The binder covered a broad surface of adenylate kinase from Planctomycetales, running from a helical patch of leucines and valines across a cleft lined with arginine and lysine side chains. This enzyme transfers phosphate between adenine nucleotides. All structures and binding effects described here were computed, and none was measured.

The target sequence: MRLVLVGPPGAGKGTQSEWIADRLSIPHLSTGEMLRIAVSEGTELGKLVGERLARGELVPDPLVVDLVDERLKQPDCVGGFLLDGFPRTVEQAKMLHAILEKRKLKLDLVLQIIVDAKVLTERLLHRGRVDDTVETIENRFWVYQTETMTLLEFYREQQILRTIDGDGTRDEIANRIRSTISNFSSTNIN

The starting design, a 66-residue minibinder: RREGFEQYRKFLGPDVEDDEEDALRAAESFTDEEARDPEVVAARIASYSPLQQKIIRELLAILFPQ

Predicted structure:
Amino acid sequence: MRLVLVGPPGAGKGTQSEWIADRLSIPHLSTGEMLRIAVSEGTELGKLVGERLARGELVPDPLVVDLVDERLKQPDCVGGFLLDGFPRTVEQAKMLHAILEKRKLKLDLVLQIIVDAKVLTERLLHRGRVDDTVETIENRFWVYQTETMTLLEFYREQQILRTIDGDGTRDEIANRIRSTISNFSSTNIN
Amino acid sequence: RREGFEQYRKFLGPDVEDDEEDALRAAESFTDEEARDPEVVAARIASYSPLQQKIIRELLAILFPQ
């Protein structure tokens, strides 16, 4: 099963990503981890992206997508994957679709964790990071919403977007996700 | 401050997980000399989780080129 997980900072995406990946026996793929693995393995693309970052240069979307494509070709991705932090834009989503379609694959499900902004702000402030203020947290949330608004509409139009209420305990959220995945699989089988 | 760390944050986006954000802040605090000394690195990151220590070492390798 090939999934994307979308959610604002403080939504508990990391915890949910780990059990989803473990239960489905698929790798959890973050953009940071994909880069770090590519660099440590010494791939040509990993060297190129790593060198650009070391020089303080921007990594453009085509290079980000190439990094993802390189990772998805690995044997552990044959049964599927869970993407986290990618795609973030409609352009990236279209490029992801193109690389999957070339291999006669498709994205199965996009899970969006929804949490009220006020609840997220309270969660992030309670973590007590030195540079976390109401203003910095609200700015991070606004950036997230601005980046993801058109992305989520793109996936909703394809009828693969499912929303998860992210308010509640870890177990409550996990049960909502489990039910959503189970219902989606039953629908696709039929 | 390094421009590489700024571009890496843009690469990650706003929804970065806690372990990676904490590791990134830790790696960003190193000087060039500290990052090149394995004993200094080990001492400075000893209090982080094994996962965070791995991420910190990987970030130092990318962003403090030899």

In the starting model, binder helices 1 and 5 lay against the nonpolar patch and its rim, while helix 2 and the loop before it faced the basic cleft. Each variant was made by mutating the working design, the best binder up to that point, and was compared with it.

## Ala35→Val

Computationally, the binder carrying Ala35→Val bound comparably to the working design. This helix 3 position made no steady target contact with either side chain. A few contacts disappeared elsewhere, including that of binder Gln7 with target Leu58, at little apparent cost. The mutation was not kept.

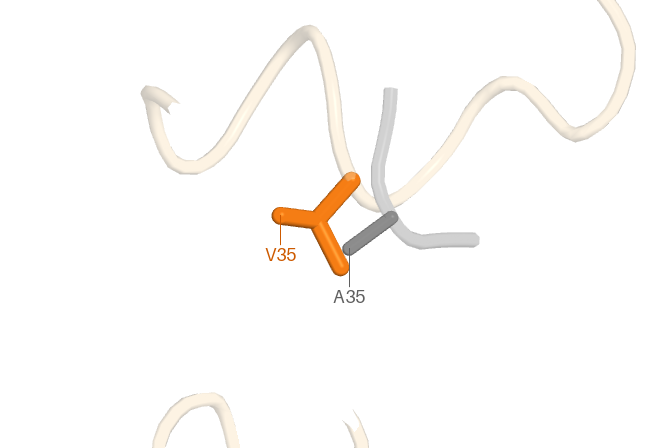
Ala35→Val, with no target residue near enough to draw; close-ups show the old side chain in gray, the new one in orange and target residues in blue. The close-ups each come from a single predicted structure, whose polar contacts are dashed; only those that persist from model to model count as bonds in the text.

## Asp15→Pro

Within the binder, the Asp15→Pro change decreased predicted affinity for the target. In the loop after helix 1, Asp15 had held target Lys13 through a salt bridge and a backbone hydrogen bond. Proline rested against target Pro9 and Tyr144 but made neither bond. Its uncharged, rigid ring probably suited this basic site poorly, and aspartate stayed.

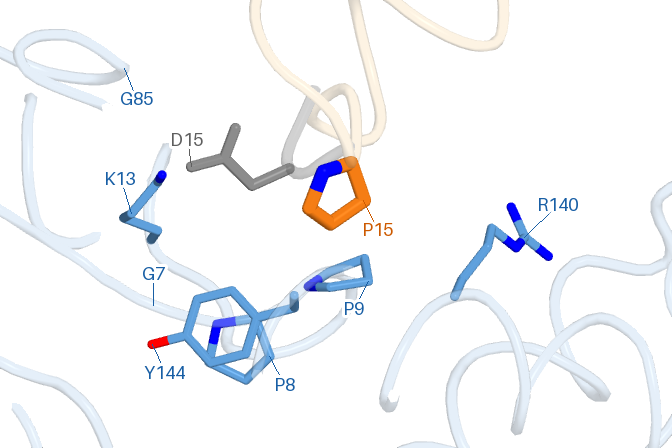
Asp15→Pro near target Pro9, Lys13, Arg140 and Tyr144.

## Pro14→Glu + Glu21→Lys + Leu63→Ala

The modelled affinity of the Pro14→Glu + Glu21→Lys + Leu63→Ala variant was far lower than that of the working design. Binder Pro14 had lain against target Val143, Tyr144 and Glu147, binder Glu21 against target Arg129, and binder Leu63 against target Leu53. The variant could not be placed reliably and was dropped. Lost nonpolar contact and a lysine beside an arginine were both plausible causes, but their effects could not be separated.

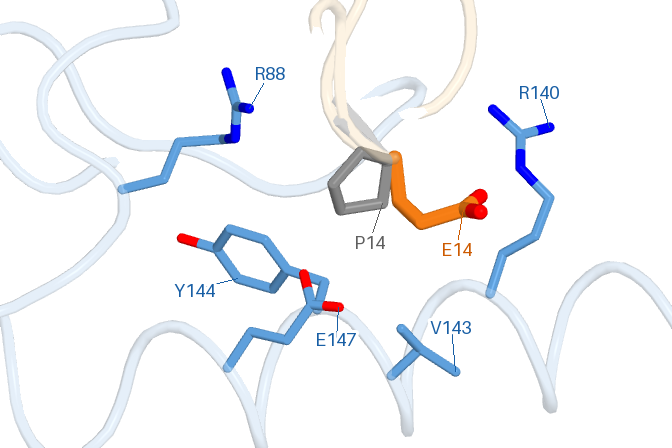
Pro14→Glu near target Arg140, Val143, Tyr144 and Glu147.

## Phe11→Asp

Upon Phe11→Asp, the complex was predicted to form far less readily. From helix 1, the phenylalanine had reached into a pocket made by target Thr31, Leu35, Val59, Val64 and Leu67. With aspartate, no convincing binding mode remained. Burying a small, charged group among nonpolar side chains is costly, which likely explained the result. Phenylalanine was retained.

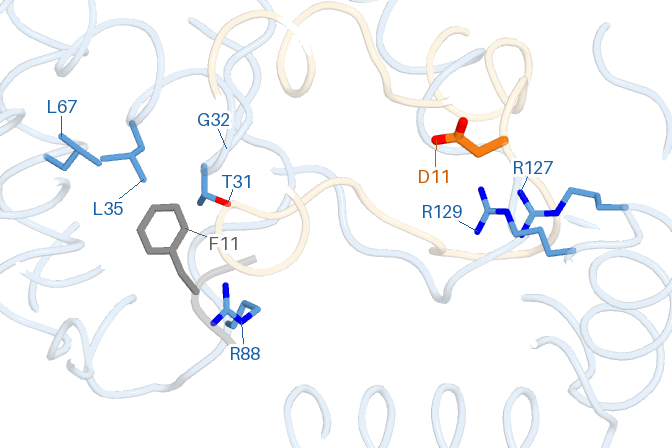
Phe11→Asp, overlaid on the earlier design's pose, with target residues including Thr31, Leu35, Leu67 and Arg88.

## Tyr8→Gly + Gly13→Ala

In the calculations, the binder carrying Tyr8→Gly + Gly13→Ala bound much less favorably than the working design. Binder Tyr8 had covered target Leu35 and Leu53 and hydrogen-bonded to target Arg36, whereas loop residue Gly13 had only grazed target Arg88. The variant's placement was uncertain, and it was set aside. Losing the ring may have removed packing and loosened helix 1, though alanine could also have strained the loop.

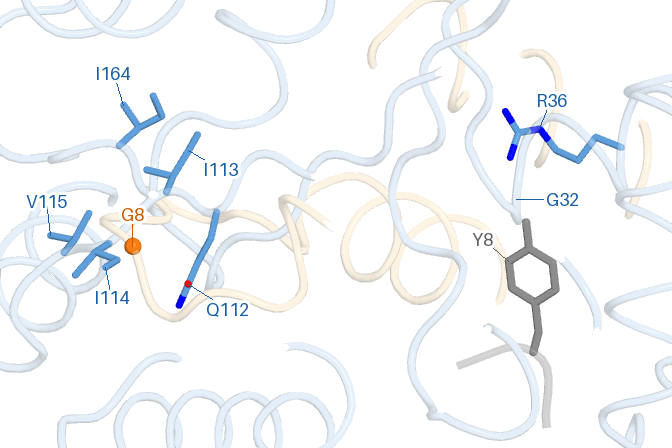
Tyr8→Gly, overlaid on the earlier design's pose, with target residues including Gly32 and Arg36.

## Leu59→Gln

The Leu59→Gln change greatly decreased the binder's predicted affinity. Leu59, in helix 5, had leaned on target Arg36, and the variant had no dependable position on the target. That contact alone seemed too modest to explain so large a loss. A polar side chain here may also have disturbed the packing of helix 5. The mutation was rejected.

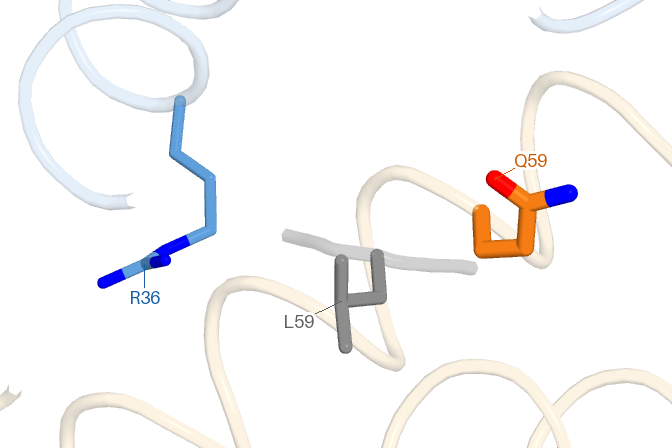
Leu59→Gln, overlaid on the earlier design's pose, with target Arg36.

## Arg1→Ser + Glu17→Asp

The Arg1→Ser + Glu17→Asp variant's predicted affinity was higher than that of the working design. At the binder's N-terminus, Arg1 had made no lasting contact, while serine brushed target Ala54. In the loop, Glu17 had formed a salt bridge with target Lys13 and a hydrogen bond to target Gly14, but had also sat near the like-charged target Asp84. The shorter aspartate only skimmed Gly14 in this model.

Less repulsion may have helped, but the contacts did not clearly explain the gain, and neither mutation was tested alone. Both entered the working design.

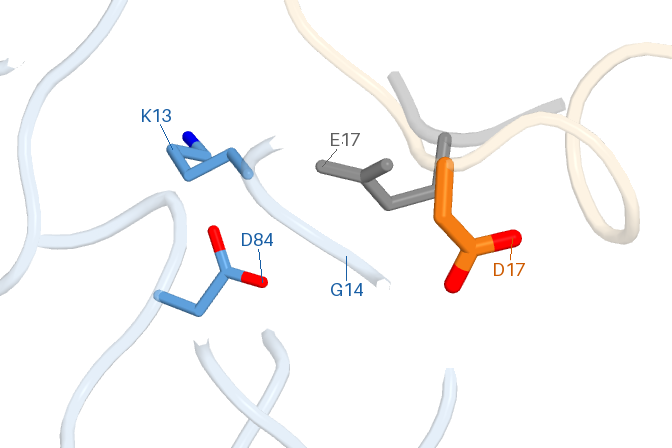
Glu17→Asp near target Lys13, Gly14 and Asp84.

## Glu3→Leu + Leu12→Asp

With Glu3→Leu + Leu12→Asp, the modelled complex formed far less readily. In helix 1, Glu3 had scarcely reached target Gly56, and Leu12 had bonded through its backbone to target Arg88. No trustworthy arrangement emerged for the variant, which was discarded. A charge next to binder Phe11 may have unsettled the end of the helix, although a role for Glu3→Leu could not be excluded.

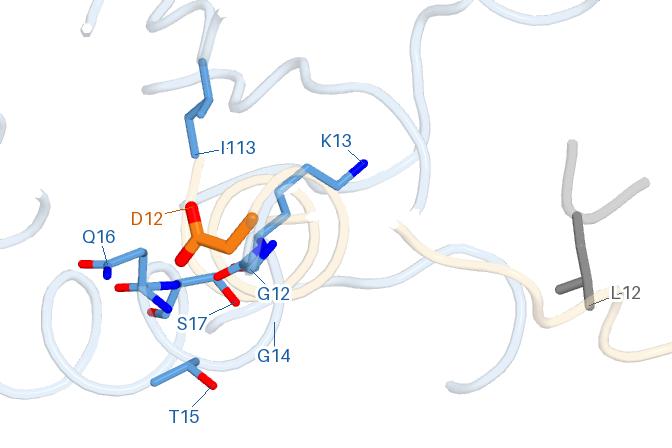
Leu12→Asp, overlaid on the earlier design's pose, with target residues including Gly12, Lys13, Gly14 and Thr15.

## Leu12→Phe + Asp22→Tyr

Computationally, the binder carrying Leu12→Phe + Asp22→Tyr bound unfavorably compared with the working design. Where Leu12 had offered a backbone bond, Phe12 entered the nonpolar pocket, and binder Phe11 lost its packing against target Thr31, Leu35 and Leu67. The two rings appeared to compete for one site. In helix 2, Tyr22 traded the aspartate's salt bridge with target Arg129 for a faint contact with target Arg127. Either change could have been responsible, and neither was kept.

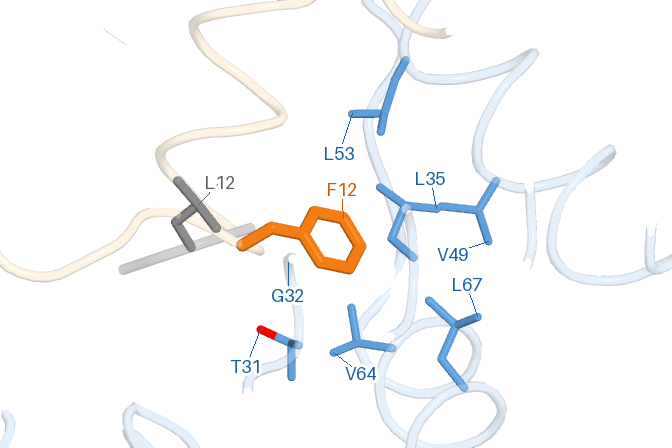
Leu12→Phe among target Thr31, Leu35, Val49, Leu53, Val64 and Leu67.

## Glu20→Met

Within the binder, Glu20→Met sharply decreased the computed affinity. This helix 2 glutamate had formed a salt bridge with target Arg36, which neutral methionine cannot do, and the variant had no well-defined bound position. As the only mutation present, it suggested that this charge pair helped to seat the binder. Glutamate stayed.

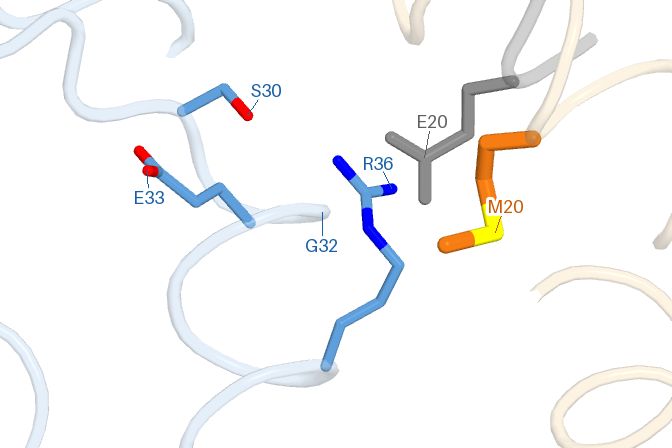
Glu20→Met near target Ser30, Gly32, Glu33 and Arg36.

## Pro14→Gly + Glu58→Arg

The expected affinity of the Pro14→Gly + Glu58→Arg variant was lower than that of the working design. Glycine made a backbone hydrogen bond to target Glu147 but gave up proline's packing against that residue and target Val143 and Tyr144. In helix 5, Arg58 still lay along target Arg36, without the glutamate's salt bridge. A looser loop, the reversed charge or both may have been to blame, and the pair was dropped.

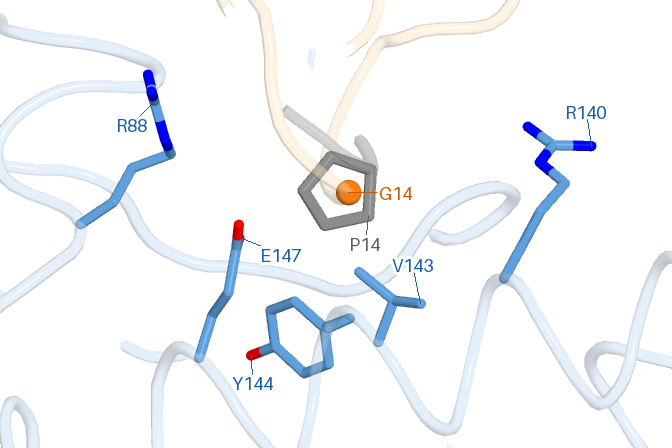
Pro14→Gly near target Val143, Tyr144 and Glu147.

## Leu59→Ile

Upon Leu59→Ile, the complex was predicted to form more readily. By this stage the leucine made only glancing contact with target Arg36, as did the isoleucine. The differences lay elsewhere: binder Ile62 gained contact with target Leu35, while binder Tyr8 lost its hydrogen bond to Arg36 and its contact with target Leu53. Together with the glutamine result, this suggested a nonpolar position whose shape influenced how helix 5 settled. Ile59 was carried forward.

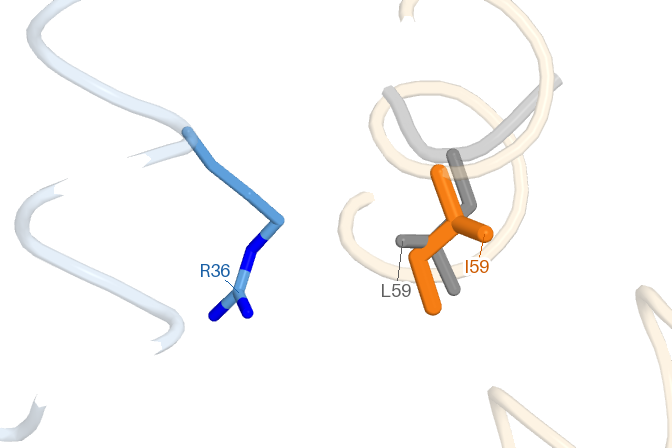
Leu59→Ile beside target Arg36.

## Ala43→Ser + Glu58→Gln

As modelled, the binder carrying Ala43→Ser + Glu58→Gln bound about as well as the working design. Position 43, in helix 4, had no steady target contact before or after. Gln58 stayed against target Arg36 and replaced the salt bridge with a hydrogen bond, so a neutral polar partner seemed sufficient here. The working design was unchanged.

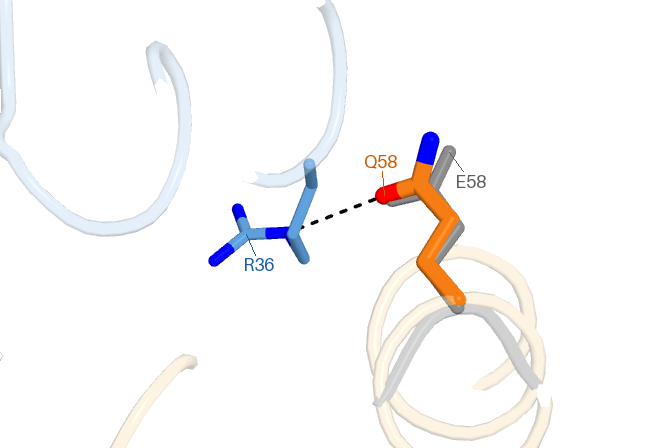
Glu58→Gln beside target Arg36.

## Leu12→Tyr + Asp22→Gln

The Leu12→Tyr + Asp22→Gln change greatly reduced the binder's predicted affinity. Tyr12 met target Gly32, without leucine's backbone bond to target Arg88. Gln22 lost the aspartate's salt bridges to target Arg127 and Arg129, and nearby binder Asp18 also lost contacts with both. The pair was rejected. Both variants that neutralized Asp22 fared worse, consistent with a need for its charge, but both also placed an aromatic ring at position 12.

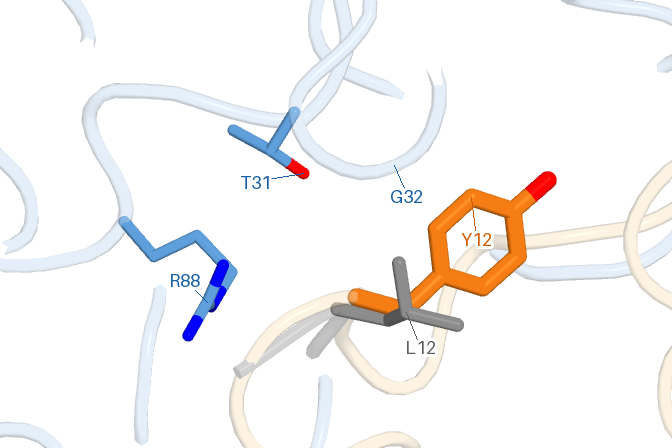
Leu12→Tyr near target Thr31, Gly32 and Arg88.

## Ala43→Arg

The Ala43→Arg variant's computed affinity was about the same as that of the working design. Like alanine and serine, the long, charged arginine found no steady partner on the target. This helix 4 site probably tolerated change because it lay outside the interface. Alanine was retained.

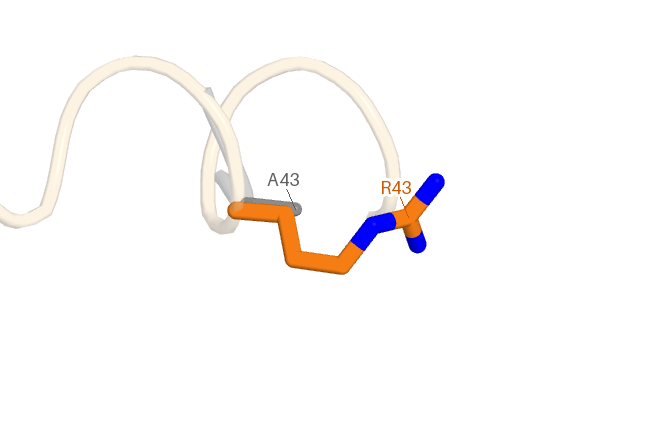
Ala43→Arg, with no target residue near enough to draw.

## Arg25→Gly + Ile62→Thr + Pro65→Val

With Arg25→Gly + Ile62→Thr + Pro65→Val, the complex was expected to form far less readily. Glycine in helix 2 removed a salt bridge to target Asp132 and packing against target Arg129. Binder Ile62 had nestled among target Leu35, Arg36, Val39 and Leu53, whereas the smaller, more polar threonine made only marginal contacts. Near the C-terminus, Val65 met target Ala54 more lightly than proline had. Any of these losses could have contributed, and none of the mutations was kept.

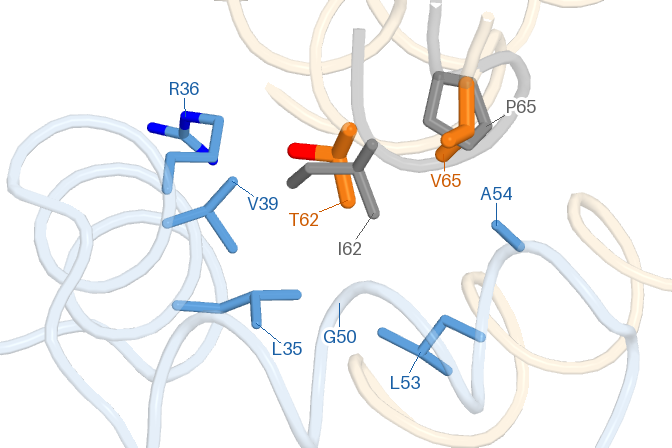
Ile62→Thr + Pro65→Val near target Leu35, Arg36, Val39, Gly50, Leu53 and Ala54.

## Gln7→Ala + Asp32→Glu + Gln52→Glu

Computationally, the binder carrying Gln7→Ala + Asp32→Glu + Gln52→Glu bound favorably compared with the working design. Binder Gln7 had lain along target Gly56, Glu57 and Leu58, while alanine sat against target Leu53 and Gly56. Binder Lys10 gained contact with target Leu58, and binder Phe11 with target Leu53. Positions 32 and 52, in helices 3 and 5, had no steady target contact in either form. The smaller residue may have let helix 1 fit more closely, but its effect was not isolated. All three mutations were adopted.

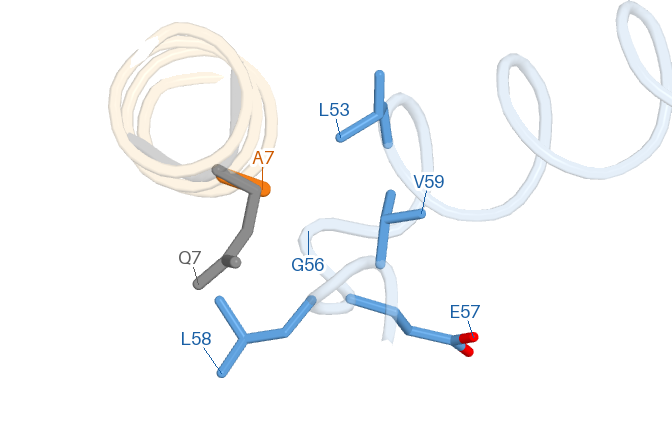
Gln7→Ala near target Leu53, Gly56, Glu57 and Leu58.

## The final design

The best design carried Arg1→Ser + Gln7→Ala + Glu17→Asp + Asp32→Glu + Gln52→Glu + Leu59→Ile. It was predicted to bind far better than the starting design, and its interface was modelled with confidence.

Its sequence: SREGFEAYRKFLGPDVDDDEEDALRAAESFTEEEARDPEVVAARIASYSPLEQKIIREILAILFPQ

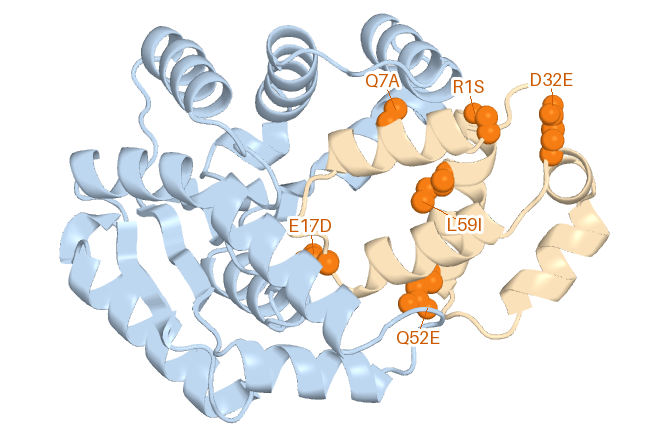
The whole final complex, with the target in pale blue, the binder in pale orange and side chains that differ from the start as orange spheres.

## What the predictions favored

On the target's nonpolar patch, the predictions favored binder Phe11 in the pocket around target Leu35, Val59, Val64 and Leu67. Binder Tyr8, Ile62 and Leu63 added hydrophobic cover, though each was changed only alongside other mutations. Binder position 59 did best with isoleucine, and a small residue at position 7 was compatible with a better fit.

Against the target's basic residues, they favored acidic side chains. The clearest cases were binder Glu20, facing target Arg36, and binder Asp15, beside target Lys13. In the final model, binder Asp17 also paired with that lysine, binder Asp18 and Asp22 engaged target Arg127 and Arg129, and the backbone of binder residues 10 to 12 bonded to target Arg88. Binder position 58 accepted glutamate or glutamine, while substitutions at 35 and 43 made little difference.

The predictions argued most directly against a charge at binder position 11, a polar residue at 59, proline at 15 and loss of the acid at 20. On the weaker evidence of combined mutations, they also favored keeping Leu12, Pro14, Asp22 and Arg25, and avoiding new positive charges opposite the target's arginines.